Antibody Fv design against a bacterial HTH LuxR-type domain

The site on this HTH luxR-type domain-containing protein poses a problem of mixed chemistry. Its largely helical surface sets a tryptophan and other nonpolar side chains among arginines, a lysine and glutamates. A binder has to cover the nonpolar parts without leaving the charges buried and unpaired.

Target: MQRPKLADAYARLTRRERQVLAWVAEGKTNAEIGHILETSTRTIAKHLEHIFEKLGVESRTAAARVVFEMRPKRDGRSRNPRKGSTRKRRP

Starting Fv: VH: QVQLVQSGGGVVQPRRSLRLSCAASGFTFGYYHMHWVRQAPGKGLEWVAVIFFAADLKYYADSVKGRFTVSRDNSKNTLYLQMNSLRAEDTSVYYCARSDGRFRSGGGSTFALDTWGQGTLVTVSS VL: QPVLTQPPSASGSPGQRVTISCSGSSSLRGYEGLNWYQQLPGTAPKLLIYSNNNRPSGVPDRFSGSKSGTSASLAISGLQSEDEAVYYCAAADFGKLVRVVFGGGTKLTVL

This is the structural model for those sequences.
């Protein structure tokens, strides 16, 4: 069974989940993200559970990689898509 | 070549508004957080604001919070700073700068400002 | 407000080694990596060192950075007249507020 494209999975995140994921990609811990977003560490952990489920990933590192691979399109053109064009993951 | 070209500076009266622009070229604008940093004449650097490449995250120095708004238009590769309710102490050279907004192996963010615009002078004359 | 403290000035003769210190206040939370900038007279700052001790491409290896505890240093060996500039340390602070904090700058004079 193929996983959804990362762009489609990312689009299903809520605004708050995207904010949490952005700080995970900056290398912040749940406690640090809670401090930054003015919420509890427990609430951040719950957001990450939902993020992992929606992205189909099992780790913070894999989730953070999604942010790296979510490249905004410039003029709808890419010289040649990086290896991220529809790369399938194997759990 | 990576380049940030600024425009929009000038002389304005106190309590007026001004909008600065910073046009990016030579890199994928949407991968980077963008910052504003200012320097009053003869003084040191003061960080003003950051806008993240994604997730609608913006942060401001206390000295400008509520008066300045940072924004970006990724389709135009342009960063903006809207400065309202200007004061004499806002007189500075304003720089735009970028920091890497992508995941970094083994590291946390440092907000290293690796490319800077040429600066534009804003003079708030009483 | 978090503070990064630098000496206001430093000096050295050509060929010598000079160090510039930078120390953070205990209130600087999220002080993870220290960056250094060089600002030549009349120009924009330029990134010189990032994440304590890394040099961007194009920065000569006579510039080096280090960090120990709440203190950091920029070392310039083989001092040259073109090194005359103001040097700023900086750190991201992820404590109460997300911000970048700059030191006050150190004016380096080459004698």
């Amino acid at each position: 069974m193929q996983r959804p494209k990362l762009a489609d999975a990312y689009a299903r995140l809520t605004r708050r989940e995207r904010q949490v994921l952005a700080w995970v990609a900056e290398g912040k811990t749940n406690a640090e993200i809670g401090h930054i977003l003015e919420t509890s560490t427990r609430t951040i952990a719950k957001h990450l559970e939902h993020i992992f489920e929606k992205l189909g990933v099992e780790s913070r590192t894999a989730a953070a990689r999604v942010v790296f691979e979510m490249r905004p399109k410039r003029d709808g053109r890419s010289r040649n898509p990086r290896k991220g064009s529809t790369r399938k993951r194997r759990p | 070549q990576v380049q940030l070209v600024q425009s929009g500076g000038g002389v304005v009266q106190p309590r007026r508004s001004l909008r600065l622009s910073c046009a990016a070229s030579g890199f994928t604008f949407g991968y980077y957080h963008m910052h504003w940093v200012r320097q009053a004449p003869g003084k040191g650097l003061e960080w003003v604001a950051v806008i993240f490449f994604a997730a609608d995250l913006k942060y401001y120095a206390d000295s400008v919070k509520g008066r300045f708004t940072v924004s970006r238009d990724n389709s135009k590769n342009t960063l903006y700073l809207q400065m309202n309710s200007l004061r004499a102490e806002d007189t500075s050279v304003y720089y735009c700068a970028r920091s890497d907004g992508r995941f970094r192996s083994g590291g946390g963010s440092t907000f290293a400002l690796d490319t800077w615009g040429q600066g534009t002078l804003v003079t708030v004359s009483s | 407000q978090p503070v990064l403290t630098q000496p206001p000035s430093a000096s050295g003769s050509p060929g010598q080694r000079v160090t510039i210190s930078c120390s953070g206040s205990s209130s600087l939370r999220g002080y993870e990596g220290l960056n250094w900038y060089q600002q030549l007279p009349g120009t924009a700052p330029k990134l010189l060192i990032y994440s304590n001790n890394n040099r961007p491409s194009g920065v000569p290896d006579r510039f080096s950075g280090s960090k120990s505890g709440t203190s950091a240093s920029l070392a310039i060996s083989g001092l040259q007249s073109e090194d005359e500039a103001v040097y700023y340390c900086a750190a991201a602070d992820f404590g109460k507020l997300v911000r970048v904090v700059f030191g006050g700058g150190t004016k380096l004079t080459v004698l």

Numbering is sequential along each chain. All structures and binding effects here are computed estimates, and none has been tested by experiment.

At the start, heavy-chain Phe52, Leu57 and Tyr59 and light-chain Phe94 and Val98 surround target Trp23. Heavy-chain His33 and Ser109 hydrogen-bond to target Glu26, and heavy-chain Asp56 pairs with target Arg15. Each round is compared with the parent sequence, meaning the best design up to that point.

Round 1. Once heavy-chain L57Y and Y59H are in the sequence, affinity is predicted to be far lower. In the parent, both CDR-H2 residues lie against target Trp23, with Leu57 also reaching target Gln19 and Tyr59 adding a hydrogen bond to the tryptophan. The variant yields no reliable complex. A bulkier residue at 57 and a shorter one at 59 may spoil this fit, but their effects cannot be separated.

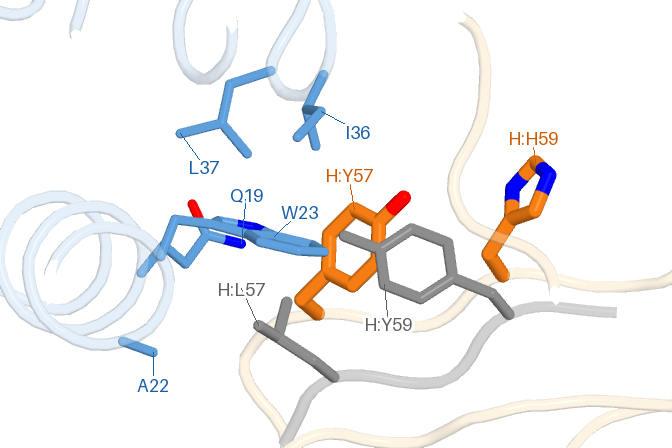
Heavy-chain L57Y and Y59H near target Gln19, Trp23 and Ile36, with old side chains gray, new ones orange and target residues blue. Only one of the repeated predictions is pictured each time, with dashes for its possible hydrogen bonds; the discussion ignores those that don't recur across predictions.

Round 2. Adding heavy-chain R102V, F103Y, S109K and F111M to the binder should make predicted binding much weaker. In the parent's CDR-H3, Arg102 meets target Phe68, Phe103 covers target Ala25 and Ala64, and Phe111 grazes target Trp23 and Glu26. Ser109 hydrogen-bonds to that glutamate, where a lysine, though opposite in charge, may be too long. The variant cannot be placed with confidence, so this remains a guess.

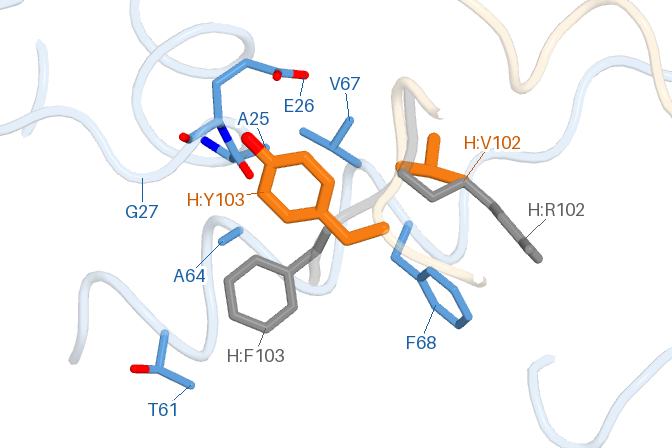
Heavy-chain F103Y and R102V, laid onto the earlier design's pose, near target Ala25, Ala64 and Phe68.

Round 3. Introduced into this binder, heavy-chain T28I, Y31I, G101P and R102L are a predicted setback for binding. Ile28 gains contact with target Pro72 and Arg74, Ile31 adds target Pro72, and Leu102 adds target Arg71, while Pro101 stays peripheral. As the binder moves, heavy-chain Asp100 pairs with target Arg71, but heavy-chain Phe103 leaves target Ala25 and Ala64. The added nonpolar contact may not repay that loss or a proline's constraint on the loop.

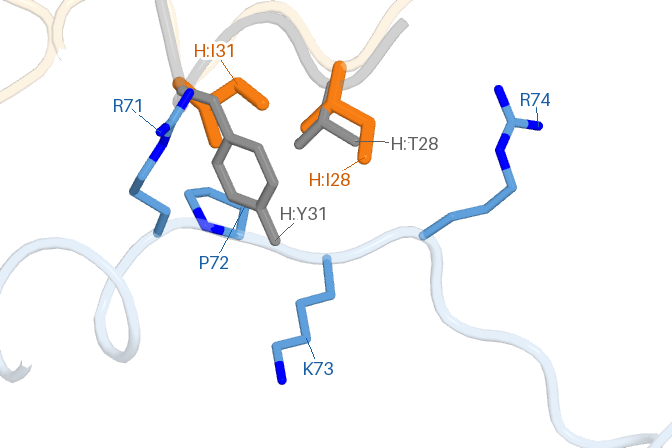
Heavy-chain Y31I and T28I beside target Arg71, Pro72 and Arg74.

Round 4. The variant carries heavy-chain S99Q; predicted affinity increases relative to the parent sequence. Ser99 in CDR-H3 has no lasting target contact, whereas glutamine hydrogen-bonds to target Glu26, presumably because its longer side chain brings an amide within reach. The binder resettles, with heavy-chain Thr28, Tyr31 and Phe52 gaining target Pro72, Met70 and Ala22, respectively. Heavy-chain Arg102 loosens from target Phe68, and Phe103 from target Ala25. S99Q is carried forward.

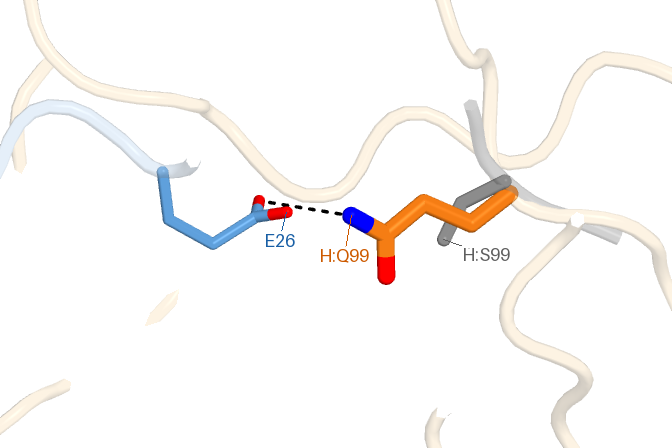
Heavy-chain S99Q and target Glu26, with the old binder laid onto the new pose.

Round 5. Once heavy-chain L57I is in the sequence, affinity is expected to be far lower. Leucine rests on target Gln19 and Trp23, but isoleucine loses the tryptophan and only skims Arg18, Gln19 and Ala22. Heavy-chain Asp56 gains a salt bridge to target Arg18, while contacts with target Tyr10, Met70 and Pro72 are lost. The two residues are isomers, so shape probably matters here: isoleucine branches closer to the backbone.

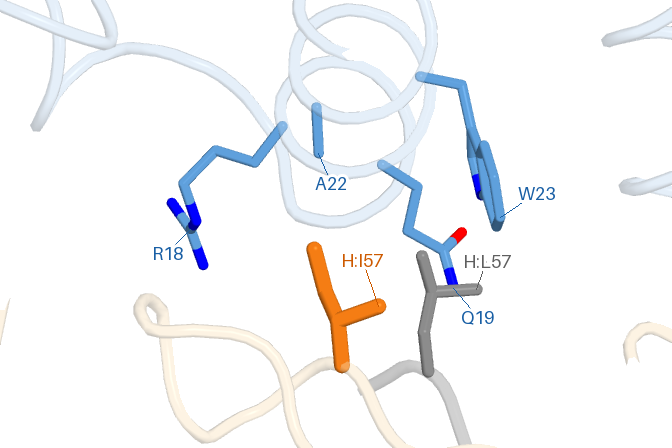
Heavy-chain L57I among target Arg18, Gln19, Ala22 and Trp23.

Round 6. Adding heavy-chain G26D, Y31E and R102K and light-chain F94L should make modelled binding much weaker. Heavy-chain Tyr31 in CDR-H1 spans target Met70, Arg71 and Pro72 and hydrogen-bonds to the Met70 backbone. Glutamate trades most of this for salt bridges to target Arg71 and Arg74, and such exposed ion pairs may be worth less than the ring. Light-chain Leu94 keeps the phenylalanine's partners, while heavy-chain Asp26 and Lys102 contribute little contact.

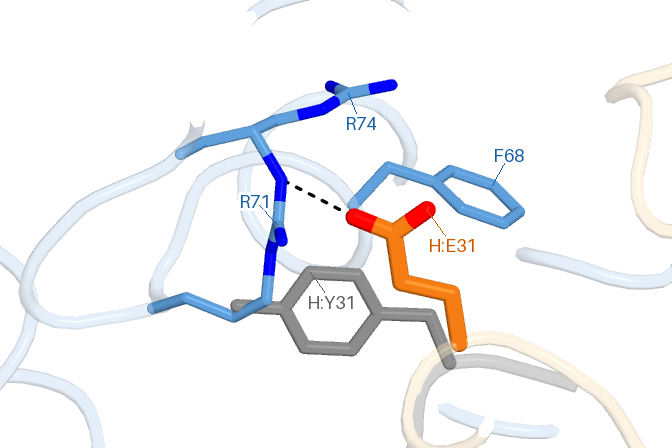
Heavy-chain Y31E near target Phe68, Arg71 and Arg74, with the old binder laid onto the new pose.

Round 7. Introduced into this binder, heavy-chain R102H is a roughly neutral change for predicted binding. Arginine only brushes target Phe68 and Arg71, and histidine instead meets target Arg90 near the C terminus, with a backbone hydrogen bond. Heavy-chain Ala54 loses target Tyr10, and light-chain Gly30 loses its hydrogen bond to target Lys28. Position 102 appears tolerant of this exchange, and the parent sequence is retained.

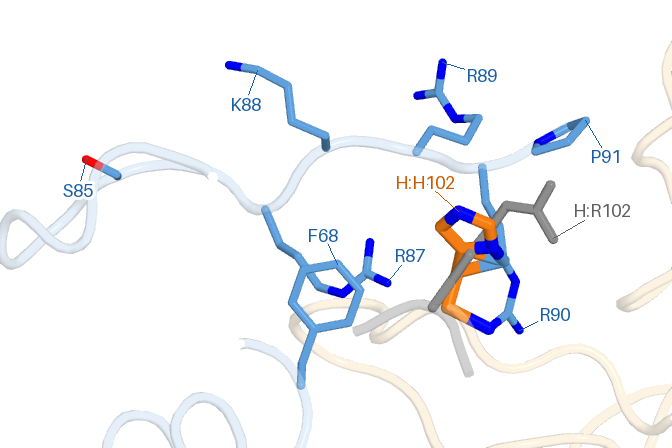
Heavy-chain R102H with target Phe68, Arg87 and Arg90.

Round 8. The variant carries heavy-chain Y31D and light-chain F94M; predicted affinity falls sharply relative to the parent sequence. Asp31 forms a salt bridge with target Arg71 but gives up Met70 and Pro72. Met94 in CDR-L3 keeps target Trp23 and Lys28 but loses Ile36. As in round 6, an acid seems a poor exchange for the tyrosine, although both rounds also remove light-chain Phe94, which could account for the decline.

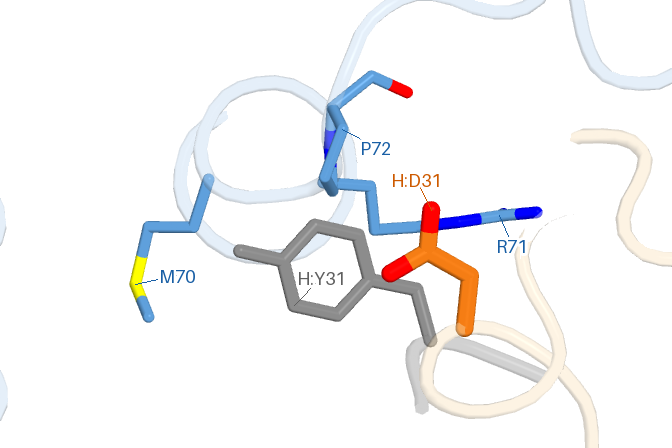
Heavy-chain Y31D beside target Met70, Arg71 and Pro72.

Round 9. Once heavy-chain R102H and F111L and light-chain Y50E and F94I are in the sequence, affinity is predicted to be far lower. No dependable binding mode emerges. R102H is neutral alone, and light-chain Tyr50 is a framework residue without steady target contact. Both replaced phenylalanines adjoin target Trp23, so shrinking them together may leave its ring poorly enclosed, though the new framework charge could also matter.

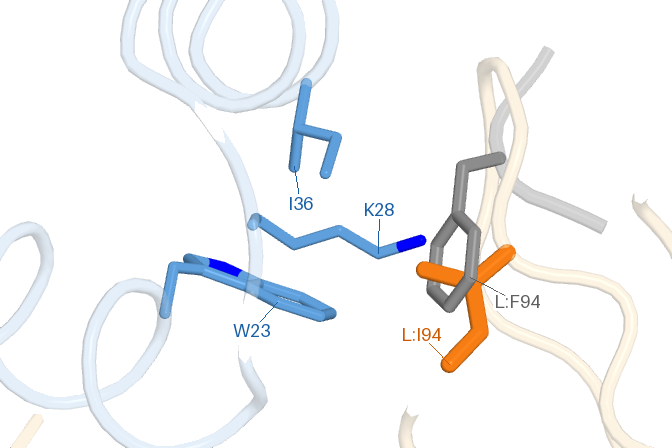
Light-chain F94I near target Trp23, Lys28 and Ile36.

Round 10. Adding heavy-chain F103L and light-chain G95E should make predicted binding weaker. The smaller Leu103 keeps target Phe68 but loses Ala64. Light-chain Gly95 hydrogen-bonds through its backbone to target His35, which Glu95 merely grazes. The binder also moves, breaking the bond between heavy-chain Gln99 and target Glu26. Either substitution could thus be acting partly at a distance.

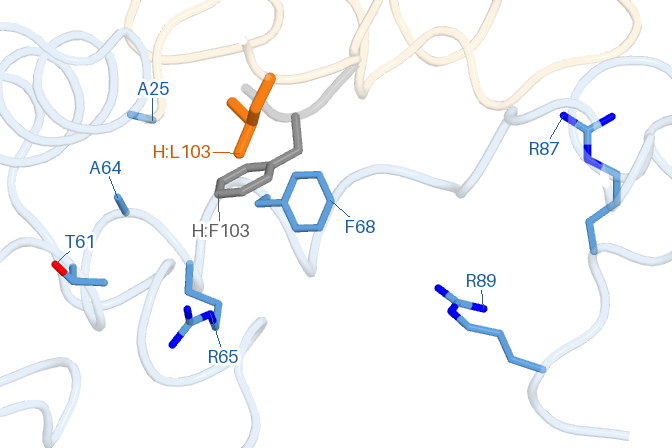
Heavy-chain F103L near target Ala25, Ala64 and Phe68.

Round 11. Introduced into this binder, heavy-chain G26Y, A55L, L57M and F103Y are a computed setback for binding. Leu55 reaches a nonpolar patch of target Tyr10, Leu21, Ala22 and Val67, but abandons alanine's contacts with Arg18 and Gln19. Met57 loses target Trp23, Tyr103 loses target Ala64 and Phe68, and Tyr26 only skims the target's tail. The salt bridge from heavy-chain Asp56 to target Arg15 also breaks. Together these losses seem to outweigh the new burial.

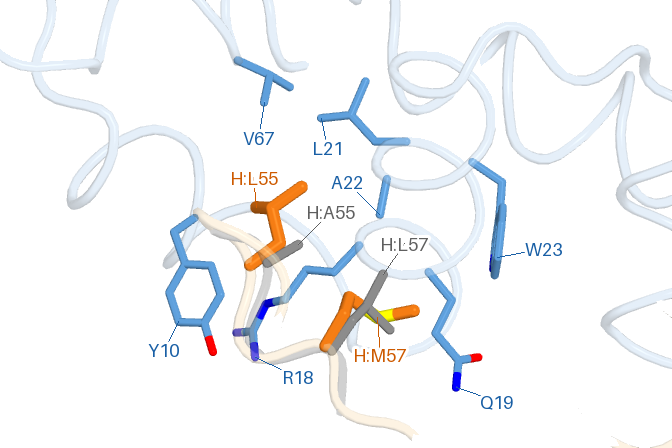
Heavy-chain A55L and L57M near target Tyr10, Gln19, Ala22 and Trp23, with the old binder laid onto the new pose.

Round 12. The variant carries heavy-chain Y31H, Y59N and F103R and light-chain F94M; predicted affinity drops steeply relative to the parent sequence. The replaced aromatic residues cover, in order, target Met70 to Pro72, Trp23, Ala64 with Phe68, and Trp23 with Lys28 and Ile36. Their more polar or flexible replacements probably cover these surfaces less well, but the modelled complex is too uncertain to show which matters most.

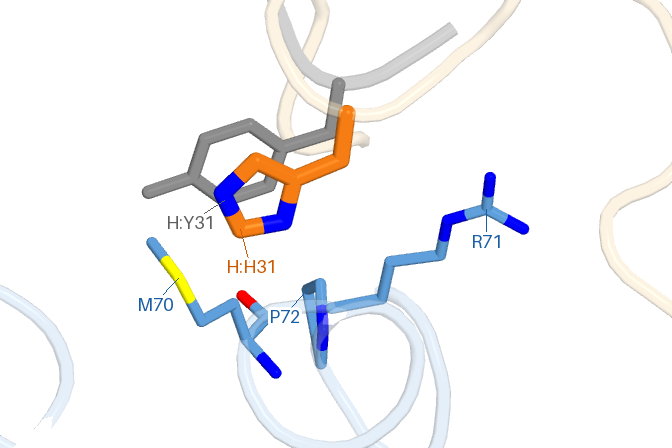
Heavy-chain Y31H beside target Met70, Arg71 and Pro72.

Round 13. Once heavy-chain D56T and G101L are in the sequence, affinity is expected to be far lower. Thr56 still touches target Arg15, but a neutral side chain cannot keep the salt bridge. Leu101 leans on target Arg71 in place of glycine's backbone hydrogen bond. Heavy-chain Ala54 and Ala55 also lose target Tyr10, Arg18 and Gln19, suggesting that CDR-H2 has become unseated.

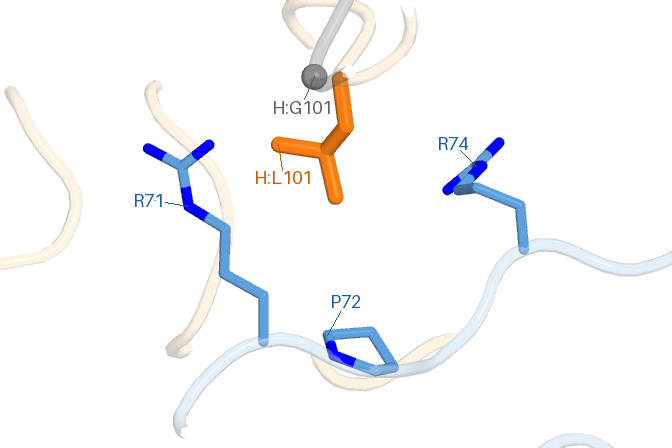
Heavy-chain G101L near target Arg71, Pro72 and Arg74.

Round 14. Adding heavy-chain F52Y and S109N should make predicted binding much weaker. Phe52 sits against target Ala22 and Trp23, where an added hydroxyl may find neither room nor a partner. Ser109 lies close enough to target Glu26 to hydrogen-bond backbone to backbone, so asparagine may crowd it. Both explanations are tentative, since the variant has no well-defined placement.

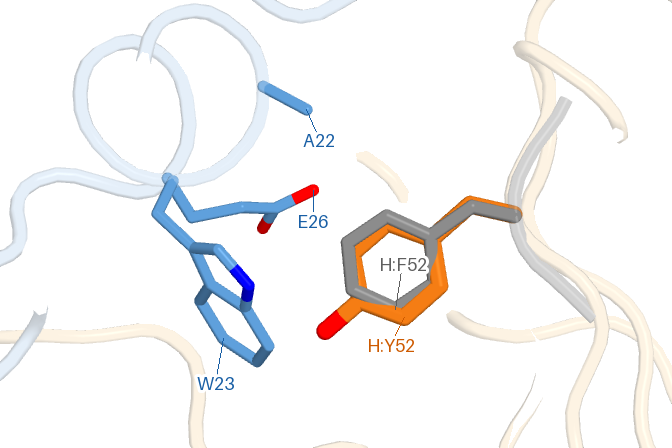
Heavy-chain F52Y near target Ala22, Trp23 and Glu26.

Round 15. Introduced into this binder, heavy-chain G26M, D56Y, Y59R and R104D are a major predicted setback for binding. Gly26 and Arg104 have no steady target contact in the parent. D56Y removes the charge facing target Arg15, and Y59R puts a flexible cation where a ring meets target Trp23. These are the likelier causes, though there is no trustworthy complex to inspect.

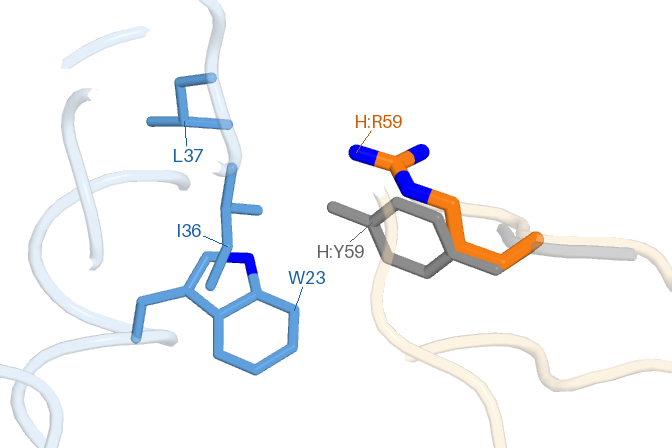
Heavy-chain Y59R, laid onto the earlier design's pose, near target Trp23, Ile36 and Leu37.

Round 16. The variant carries heavy-chain T28S, A54L, G101D and G108R; predicted affinity rises relative to the parent sequence. Ser28 keeps target Pro72 and adds hydrogen bonding to target Asp75, while Leu54 extends from target Tyr10 to Ala22. Where glycine scarcely reached the target, Arg108 pairs with its Glu32 and hydrogen-bonds to its Gly27 backbone. Heavy-chain Arg104 also engages the backbone of target Ala25 and Glu26. These gains apparently outweigh the like charges of Arg108 near target Lys28 and of Asp101 near target Glu26. No substitution can be credited alone, and all four are carried forward.

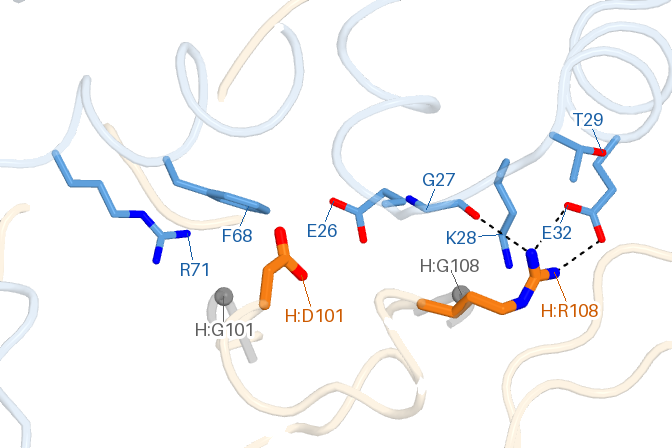
Heavy-chain G108R and G101D near target Glu26, Gly27, Lys28 and Glu32.

Round 17. Once light-chain D93H and L97N are in the sequence, affinity is predicted to be higher. Neither CDR-L3 position makes steady target contact before or after. Nearby, light-chain Gly95 loses its hydrogen bond to target His35, and light-chain Val98 loses target Ile36. The contacts do not explain the gain, which might reflect the loop's own conformation or charge. Both substitutions are carried forward.

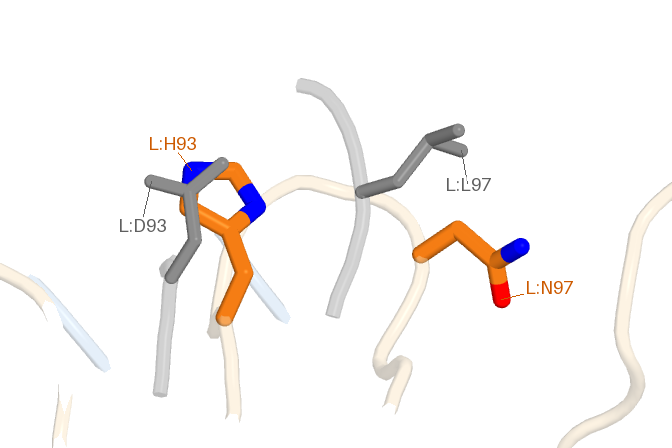
Light-chain D93H and L97N, with no target residue close enough to be drawn.

Round 18. Adding heavy-chain S105V should make predicted binding essentially no different. Neither serine nor valine holds a contact with the target from this CDR-H3 position, so the extra nonpolar surface probably has nothing to cover. The parent sequence is retained.

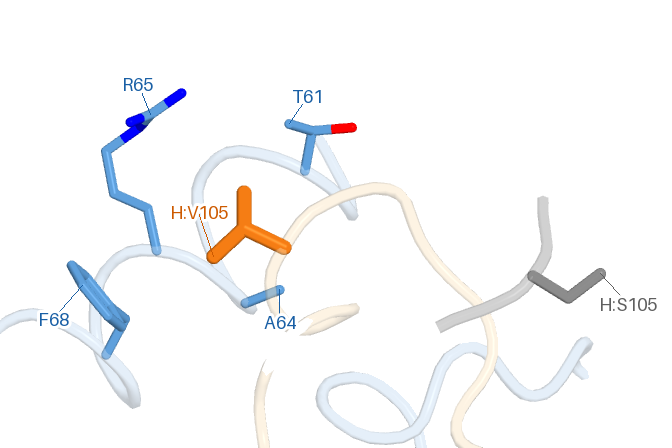
Heavy-chain S105V with target Thr61, Ala64, Arg65 and Phe68, with the old binder laid onto the new pose.

The best design overall comes from round 17 and combines heavy-chain T28S, A54L, S99Q, G101D and G108R with light-chain D93H and L97N. Its interface is modelled with confidence, and its predicted binding is far better than that of the starting Fv.

Final Fv: VH: QVQLVQSGGGVVQPRRSLRLSCAASGFSFGYYHMHWVRQAPGKGLEWVAVIFFLADLKYYADSVKGRFTVSRDNSKNTLYLQMNSLRAEDTSVYYCARQDDRFRSGGRSTFALDTWGQGTLVTVSS VL: QPVLTQPPSASGSPGQRVTISCSGSSSLRGYEGLNWYQQLPGTAPKLLIYSNNNRPSGVPDRFSGSKSGTSASLAISGLQSEDEAVYYCAAAHFGKNVRVVFGGGTKLTVL

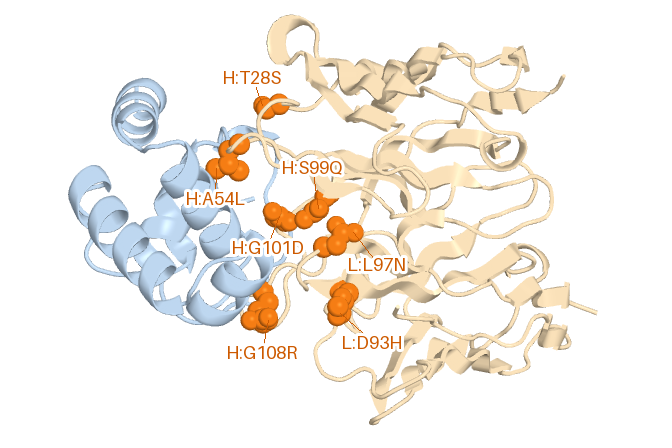
The whole final complex, with the target pale blue, the binder pale orange and side chains that differ from the start as orange spheres.

The predictions favor a close-fitting nonpolar enclosure for target Trp23, built from heavy-chain Phe52, Leu57, Tyr59 and Phe111 and light-chain Phe94 and Val98. At heavy-chain 57 they prefer leucine even to its isomer. Next to this, target Glu26 is served by neutral hydrogen-bond donors: heavy-chain His33, Ser109 and Gln99, the last supported by a single substitution.

Around that center, the favored design keeps heavy-chain Tyr31 across target Met70, Arg71 and Pro72. It also places heavy-chain Leu54 against target Tyr10, Ala22 and Val67, and a small hydroxyl residue at heavy-chain 28 beside target Asp75. Opposite charges pair heavy-chain Arg108 with target Glu32, heavy-chain Asp100 with target Arg71, and light-chain Glu32 with target Lys28.

The predictions argue against trading interface rings for charges, reshaping the residues around target Trp23, enlarging heavy-chain Ser109, or removing the charge of heavy-chain Asp56, although most of that evidence comes from combined substitutions. The gains in modelled binding come from leaving those residues in place and changing positions that previously made little or no contact.